Engineer: This site on a jacalin-like lectin from Clostridioides mixes aromatic and greasy side chains with acidic ones, mostly on loops. A binder has to cover the nonpolar surface without stranding charges away from water. Ours is a nanobody, numbered sequentially along the chain, as is the target.

Target: MCSKYCEFKTFDDTQFAKNRNRVTKIILRGAYVVDAIQLVYDGKYKTPMHGEPFGGTMVSLDLDTDDYIVKISGSIGLYEGGEPYPNSPTRTIGKITFLTKKGKTITAGHETMFKLYRNFTLEAPAGKQIFALKGSYLIRKLREETNKRYLDCLEIANTKDCSAVTSTK

Starting binder: QVQLQESGGGLVQAGGSLRLSCAASGNVSVIDGMGWYRQAPGKEREFVAGIVGSRTNYADSVKGRFTISRDNAKNTVYLQMNSLKPEDTAVYYCAALEFRRRSMYWGQGTQVTVSS

Predicted structure:
């Protein structure tokens, strides 16, 4: 962990998700790691893009009207950030997969080339969906360079009863 | 822009060996690391081996059997694959990492088939 040249930032989308009806789109950015995560509610209300908004390639999944997020799984890796800190590897989310009730998935990241630190799984309780996320990212300051952001931790910030999802049925 | 070209794939009997090569061209000065991934039919692409700076890393399933090496003068990485097993059958993809742009570049892949 790069404690001297790093700053931790947290995010918690609980208040952003207040009074929203459904998650309608998942947006991920990633290449060799997961760079950023963003959710869209009700077709138009986008969270901040949490993490590094200009990193990797963007992929997205639109959720069907009666679909919702039930599980998020992935891996956290240790990879070497840029010089000059070769013995201070950066922990970051290396791969992430969202799973919906209807079985759709979206994945970003390809695991780190350095070292797997751990796997993780976030599951909604029975009868509920994952509705909002919270987590953290590391801002690694490099001398005379643009700050680099690394998603560090992800947690469920809020769940919602599946019966509360508005549908045409 | 970085282009990657794999070579060295083919058919080999279990217990045999193959050496894969991946040559990088184009804007090679931006490459911070190179490595190998593989994808069997119906499976997700998975990490095999990588080299960043002087450090190497291997998937547990290949440790002790596969060795990654590089020739910086030729901008080429190699994957020496020994003691091959049928479960090593996959398309092997070369990858290159660019840290500053958070980018990953892929080769077209080379088929490795290990028969019993």
């Amino acid at each position: 962990m790069c404690s001297k040249y790093c700053e931790f930032k947290t995010f918690d989308d609980t208040q952003f998700a207040k009074n929203r009806n459904r998650v309608t789109k998942i947006i991920l950015r990633g290449a060799y790691v997961v760079d950023a995560i963003q959710l869209v509610y009700d077709g138009k209300y986008k969270t901040p893009m949490h993490g590094e908004p200009f990193g990797g390639t963007m992929v997205s999944l639109d959720l069907d009207t009666d679909d919702y997020i039930v599980k998020i799984s992935g891996s956290i890796g240790l990879y070497e950030g840029g010089e000059p800190y070769p013995n201070s590897p950066t922990r970051t989310i290396g791969k992430i997969t969202f799973l919906t009730k209807k079985g759709k998935t979206i994945t970003a990241g390809h695991e780190t080339m350095f070292k797997l630190y751990r796997n993780f799984t976030l599951e909604a309780p029975a009868g509920k969906q994952i509705f909002a996320l919270k987590g953290s990212y590391l801002i690694r300051k490099l001398r005379e360079e643009t700050n680099k952001r690394y998603l560090d931790c992800l947690e469920i910030a809020n769940t919602k009863d599946c019966s509360a999802v508005t549908s045409t049925k | 822009q970085v282009q990657l070209q794999e070579s060295g794939g083919g058919l080999v009997q279990a217990g045999g060996s193959l050496r894969l090569s991946c040559a990088a061209s184009g804007n090679v000065s931006v490459i911070d690391g190179m490595g190998w991934y593989r994808q069997a039919p119906g499976k997700e692409r998975e990490f095999v081996a990588g080299i960043v700076g002087s450090r190497t890393n291997y998937a547990d399933s290949v440790k002790g059997r596969f060795t990654i090496s590089r020739d910086n003068a030729k901008n080429t990485v190699y994957l020496q694959m020994n003691s091959l097993k049928p479960e090593d059958t996959a398309v092997y993809y070369c990858a290159a990492l660019e840290f500053r742009r958070r980018s990953m570049y892929w080769g077209q892949g080379t088929q490795v088939t290990v028969s019993s």

Analyst: Every structure and binding effect here is computed, not measured.

Engineer: The first round edits serine 103 to alanine in CDR3, where the serine grazes the target's Ala31 and Tyr32. Would predicted binding differ?

Analyst: No, hardly at all. Alanine grazes the same pair, so the hydroxyl seems dispensable. Elsewhere, packing on the target's Phe114 loosens. The starting sequence remains the working design.

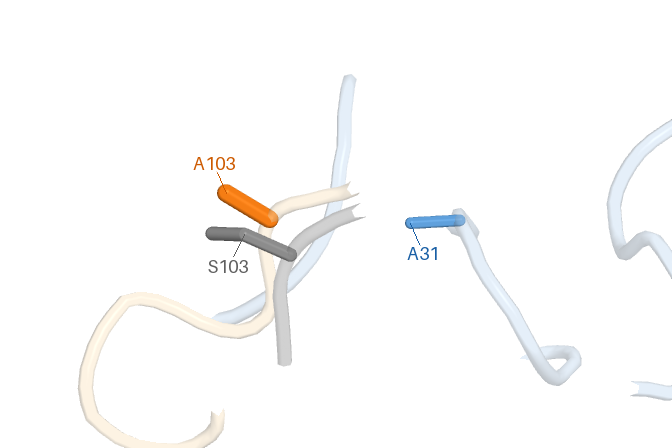
Serine 103 to alanine beside the target's Ala31, with the old side chain gray, the new one orange and the target blue. These views use one predicted model apiece and draw its polar contacts as dashes; the discussion ignores those that don't recur across predictions.

Engineer: In CDR2, Val52 packs against the target's Phe114. Does valine 52 to leucine improve predicted binding?

Analyst: No, it's roughly neutral. Leucine still meets Phe114, but the binder's Arg55 and Asn57 lose some packing, perhaps offsetting the added bulk. Valine stays.

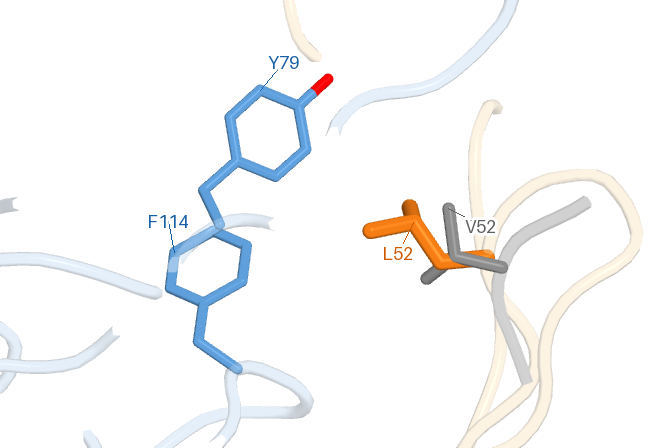
Valine 52 to leucine, with the target's Tyr79 and Phe114.

Engineer: Asn57 in CDR2 hydrogen-bonds to the target's Met113 backbone and lies against Met113, Phe114 and Lys115. Does editing asparagine 57 to threonine cost affinity?

Analyst: No, predicted affinity is preserved. Threonine keeps only the Met113 packing, but the binder's Val52 and Arg55 now reach Met113 too, which may compensate. The edit isn't kept.

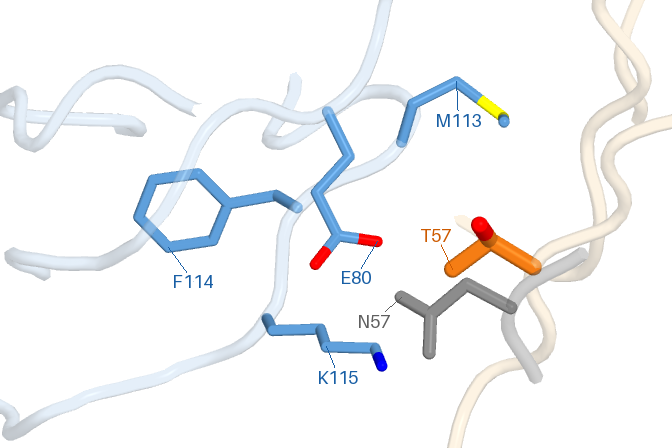
Asparagine 57 to threonine, with the target's Glu80, Met113, Phe114 and Lys115.

Engineer: Arg101 in CDR3 has no lasting hold on the target. Does arginine 101 to histidine improve complementarity?

Analyst: No, modelled binding is about unchanged. Histidine just brushes the target's Gly56, so this position probably contributes little. Arginine stays.

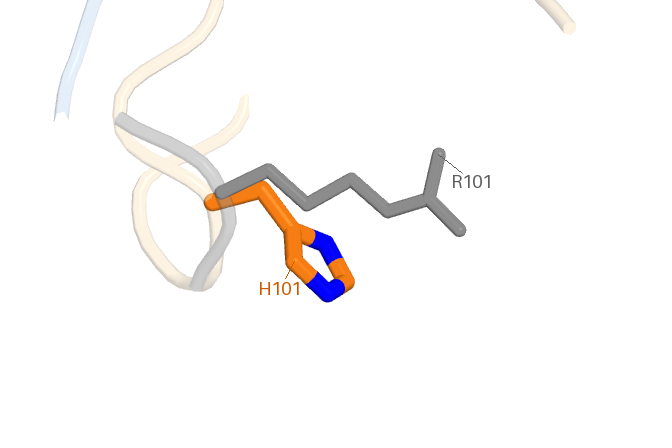
Arginine 101 to histidine, with no target residue near enough to draw.

Engineer: Met104 in CDR3 rests on the target's Ala31, Tyr32 and His110. Would methionine 104 to valine bind any differently?

Analyst: Yes, more weakly by prediction, so methionine stays. The variant has no reliable placement, leaving its contacts unknown. Short, branched valine plausibly cannot span the surface that flexible methionine covers.

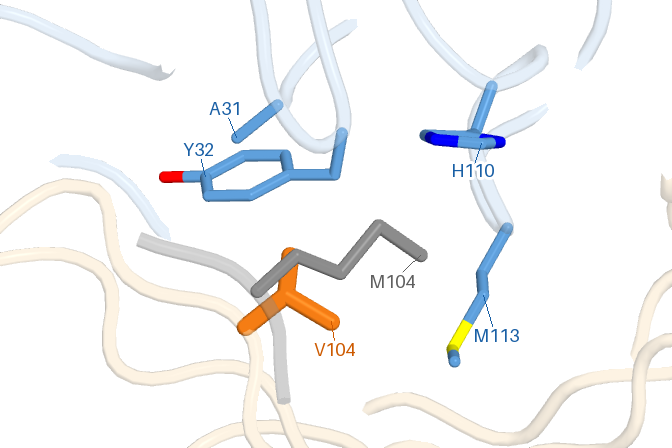
Methionine 104 to valine, with the target's Ala31, Tyr32, His110 and Met113.

Engineer: Ala95, at the base of CDR3, only skims the target's Met113. Does alanine 95 to phenylalanine improve binding?

Analyst: No, it makes predicted binding worse. The ring packs on the target's Thr112, but the binder's Tyr37 and Asn57 lose hydrogen bonds to the Glu111 and Met113 backbone. Its bulk may wedge the surfaces apart. Alanine stays.

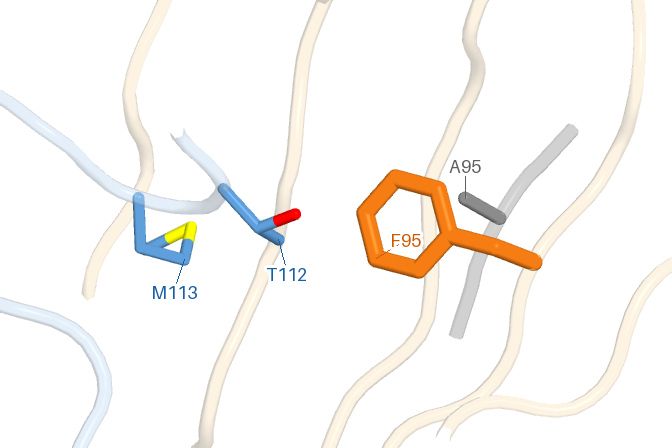
Alanine 95 to phenylalanine, with the target's Thr112 and Met113.

Engineer: Back to Val52, against the target's Phe114. Does the valine 52 to isoleucine variant lose affinity?

Analyst: No, it gains predicted affinity and becomes the working design. Isoleucine packs on the target's Met113, while the binder's Asn57 slips off Phe114. Since leucine brought no gain, shape likely matters: isoleucine adds a carbon while keeping valine's branch next to the backbone.

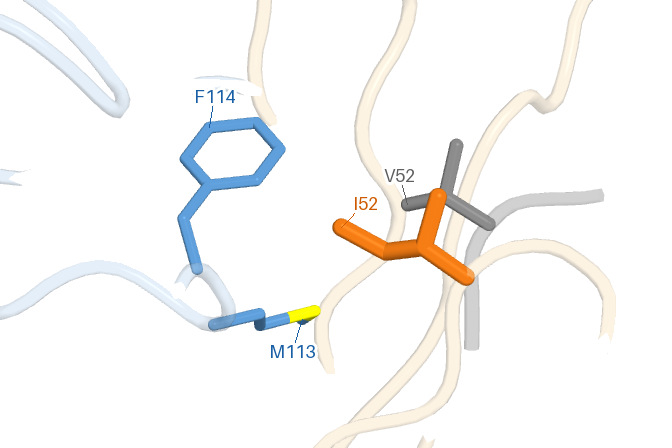
Valine 52 to isoleucine, with the target's Met113 and Phe114.

Engineer: Arg100 in CDR3 forms a salt bridge with the target's Glu145. Does arginine 100 to lysine improve the fit?

Analyst: No, computed binding is much the same. The bridge gives way to a backbone hydrogen bond with the target's Lys148, suggesting that the charge pair is replaceable. Arginine stays.

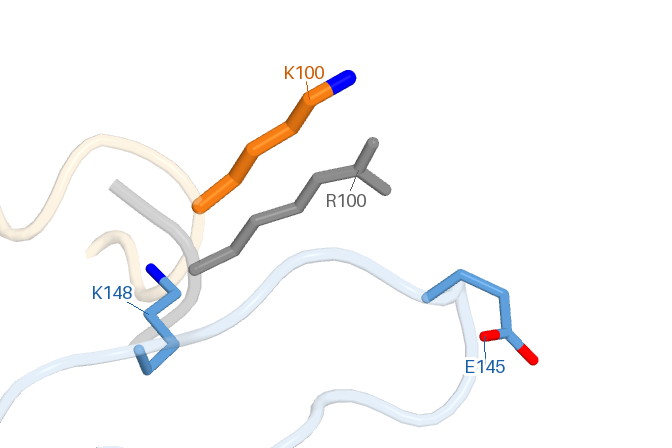
Arginine 100 to lysine, with the target's Glu145 and Lys148.

Engineer: Arg102 in CDR3 pairs with the target's Asp35, hydrogen-bonds to its Arg149 backbone, and packs on its Glu52, Gly55 and Tyr150. Would arginine 102 to tyrosine change binding?

Analyst: Yes, it is predicted to be far weaker, with no dependable pose. A stiff, neutral ring presumably cannot replace a long, positive side chain among acidic residues. Arginine stays.

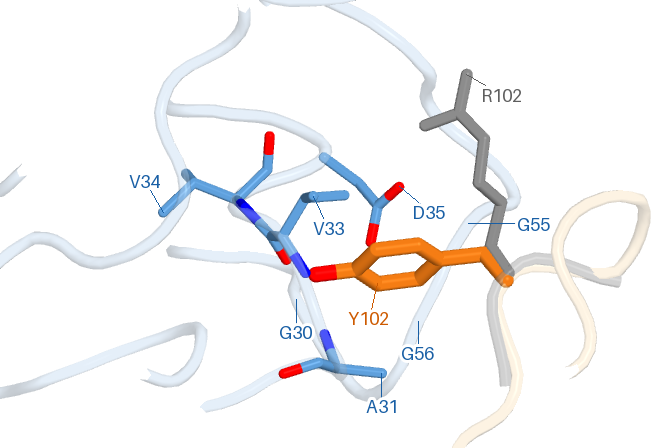
Arginine 102 to tyrosine, laid onto the earlier design's pose, with target residues including Ala31, Asp35, Gly55 and Gly56.

Engineer: Gly33 in CDR1 makes no consistent target contact. Does glycine 33 to valine improve binding?

Analyst: No, predicted binding is much worse, and the complex is uncertain. Contacts don't explain it. Valine may crowd its neighbours or disfavor a backbone shape that glycine allows. Glycine stays.

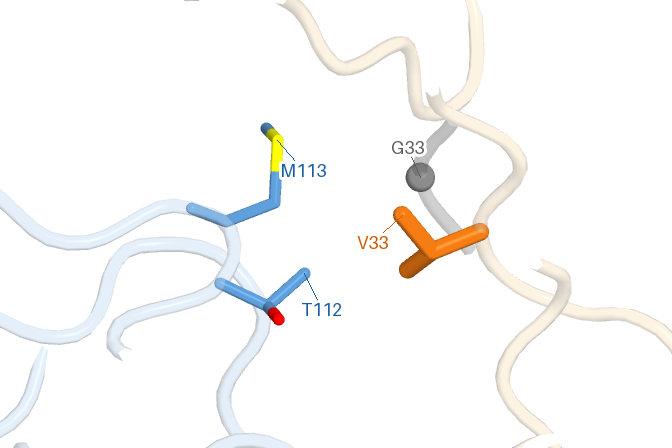
Glycine 33 to valine, with the target's Thr112 and Met113.

Engineer: Arg55 in CDR2 lies against the target's Glu80 and forms a salt bridge with it. Does arginine 55 to histidine lose affinity?

Analyst: No, it gains modelled affinity, and the edit joins the working design. Histidine hydrogen-bonds to the target's Gly81 backbone. The binder's Asn57 gains packing on Phe114 and Lys115, and its Phe99 on Tyr85. The shorter side chain may let the loops seat more closely, outweighing the lost bridge.

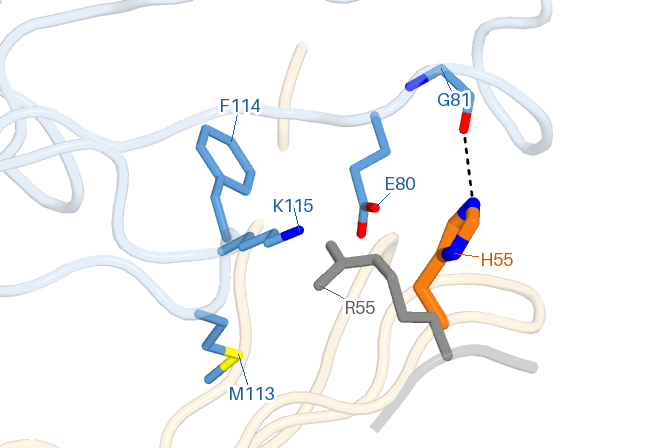
Arginine 55 to histidine, with the target's Glu80, Gly81, Met113, Phe114 and Lys115.

Engineer: This round combines leucine 97 to isoleucine with serine 103 to alanine, both in CDR3. Leu97 packs on the target's Tyr32 and Met113, and Ser103 grazes Ala31 and Tyr32. Does complementarity improve?

Analyst: Yes, predicted binding improves, and both edits carry forward. Ile97 keeps the same partners, Ala103 grazes only Tyr32, and the binder's Arg100 loses its salt bridge. Those contacts don't explain the gain. Alanine alone was neutral in an earlier design, but isoleucine was never tried alone, so neither can claim the credit.

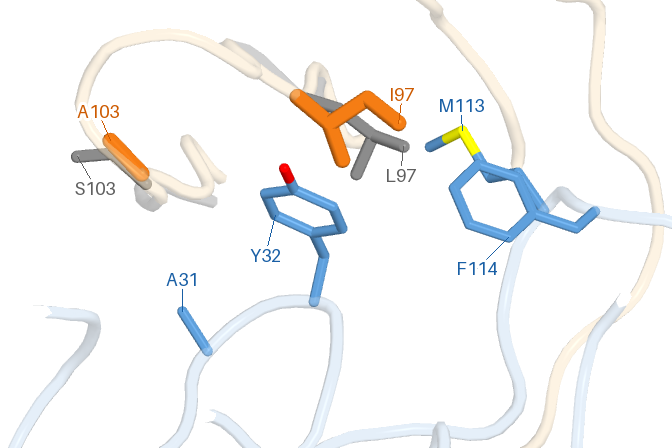
Leucine 97 to isoleucine and serine 103 to alanine, with the target's Ala31, Tyr32, Met113 and Phe114.

Engineer: Now isoleucine 52 to valine together with phenylalanine 99 to tyrosine. Ile52 currently covers the target's Met113 and Phe114, while Phe99 in CDR3 sits among its Tyr32, Tyr79, Tyr85 and Phe114. Would binding differ?

Analyst: Yes, it is expected to be far weaker, and neither edit is kept. Val52 holds only Met113, and Tyr99 trades Tyr79 and Tyr85 for Gly81. The binder's His55 and Asn57 also switch hydrogen-bond partners. The aromatic packing looks disturbed, but this round can't apportion blame.

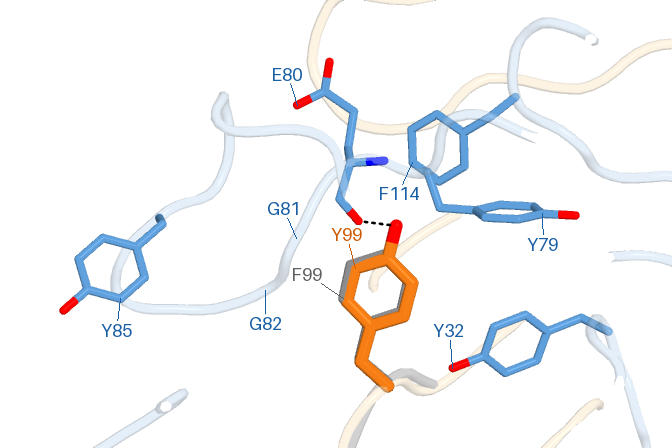
Phenylalanine 99 to tyrosine, with target residues including Tyr32, Tyr79, Gly81, Tyr85 and Phe114.

Engineer: Take isoleucine 52 to valine alone, at that same Met113 and Phe114 patch. Does it improve binding?

Analyst: No, predicted binding is far worse, so isoleucine stays. Valine touches both residues, yet the binder's His55 loses its Gly81 bond and Asn57 shifts its bond from the Met113 backbone to Phe114's. Isoleucine's extra carbon may position the whole loop. This edit alone could account for the previous loss, leaving tyrosine's effect unresolved.

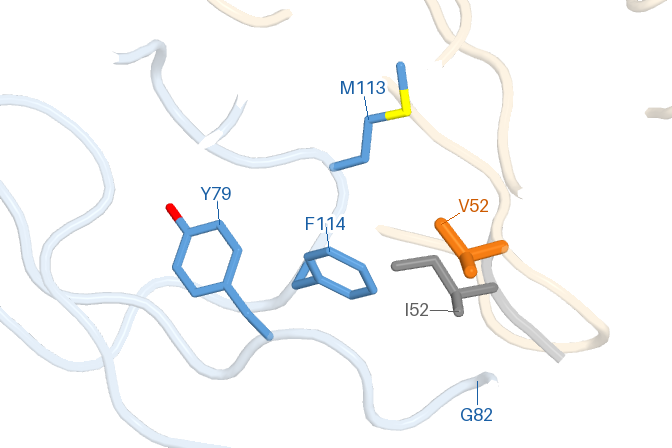
Isoleucine 52 to valine, with the target's Tyr79, Gly82, Met113 and Phe114.

Engineer: The binder's Asp32, in CDR1, lightly touches the target's Tyr85. Does aspartate 32 to isoleucine lose affinity?

Analyst: Yes, much of the predicted affinity is lost. Isoleucine merely brushes the target's Tyr32, Tyr79 and Glu83, while the binder's Phe99 leaves Tyr32 and His55 loses its Gly81 bond. The greasy branch may displace useful packing while adding little. Aspartate stays.

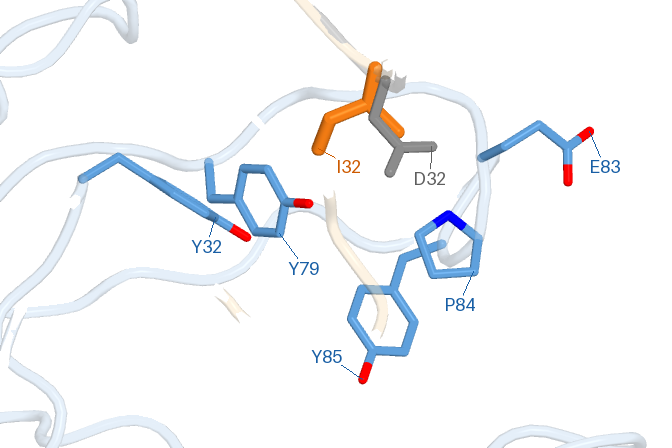
Aspartate 32 to isoleucine, with the target's Tyr32, Tyr79, Glu83, Pro84 and Tyr85.

Engineer: Asn57 still bonds to the target's Met113 backbone and packs on Phe114 and Lys115. Does asparagine 57 to histidine improve complementarity?

Analyst: No, modelled binding worsens. Histidine keeps the packing but drops the hydrogen bond. Threonine dropped it without penalty in the starting design, so perhaps the larger ring prevents a compensating adjustment, or the bond matters more now. Asparagine stays.

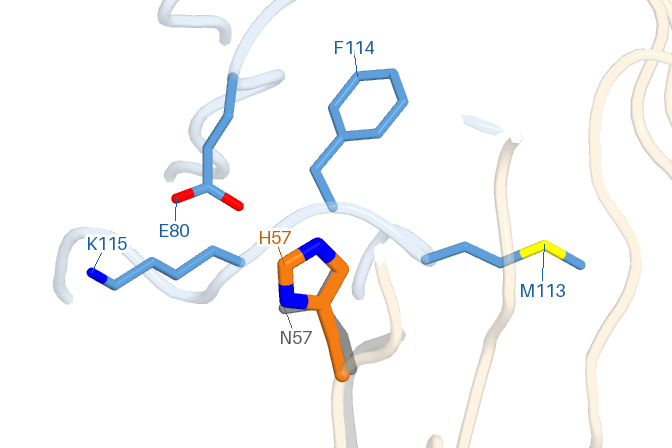
Asparagine 57 to histidine, with the target's Glu80, Met113, Phe114 and Lys115.

Engineer: Ala96 in CDR3 makes glancing contact with the target's Met113. Would alanine 96 to glutamine change binding?

Analyst: Yes, it is predicted to be much weaker. Glutamine finds no stable target partner, and although the binder's Arg100 regains its salt bridge, His55 loses its Gly81 bond. A long polar side chain may distort the loop's base. Alanine stays.

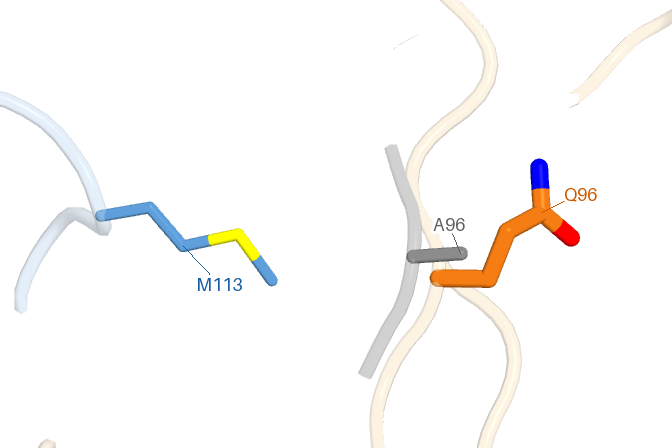
Alanine 96 to glutamine, with the target's Met113.

Engineer: Which design comes out best overall?

Analyst: The one with valine 52 to isoleucine, arginine 55 to histidine, leucine 97 to isoleucine and serine 103 to alanine. It is predicted to bind far better than the start, with a confidently modelled interface.

Final binder: QVQLQESGGGLVQAGGSLRLSCAASGNVSVIDGMGWYRQAPGKEREFVAGIIGSHTNYADSVKGRFTISRDNAKNTVYLQMNSLKPEDTAVYYCAAIEFRRRAMYWGQGTQVTVSS

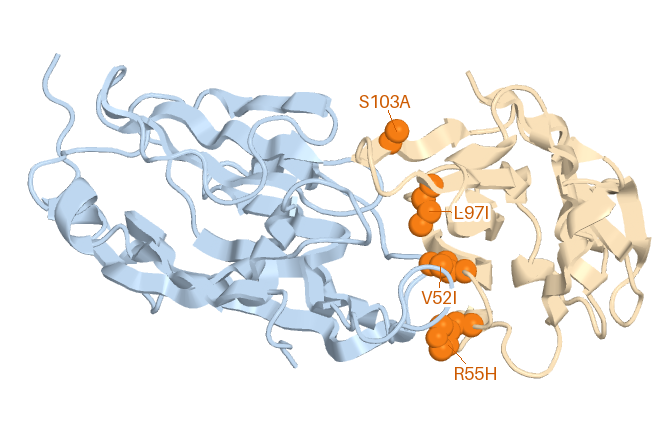
The whole final complex, with the target pale blue, the binder pale orange and the changed side chains as orange spheres.

Engineer: So what does this target want from a binder?

Analyst: The predictions favor well-shaped nonpolar side chains over its aromatic and methionine surface: Ile52 on Met113 and Phe114, Ile97 on Tyr32 and Met113, Phe99 among the aromatic rings, and a long Met104 reaching Ala31, Tyr32 and His110. They favor positive Arg102 at the target's Asp35, with compact His55 and Asn57 bonding to its backbone. From the framework, Tyr37, Phe47 and Trp106 cover the target's stretch from His110 to Met113, and Glu44 pairs with its Lys95, though no edit tested these.

Binder positions 100, 101 and 103 appear tolerant of the edits tried, and salt bridges to the target's Glu80 and Glu145 look expendable. The predictions argue against shrinking the binder's Ile52 or Met104, putting a ring at 57 or 102, making Asp32 greasy, or adding bulk at Gly33, Ala95 and Ala96, which seem to need small side chains despite scarcely meeting the target.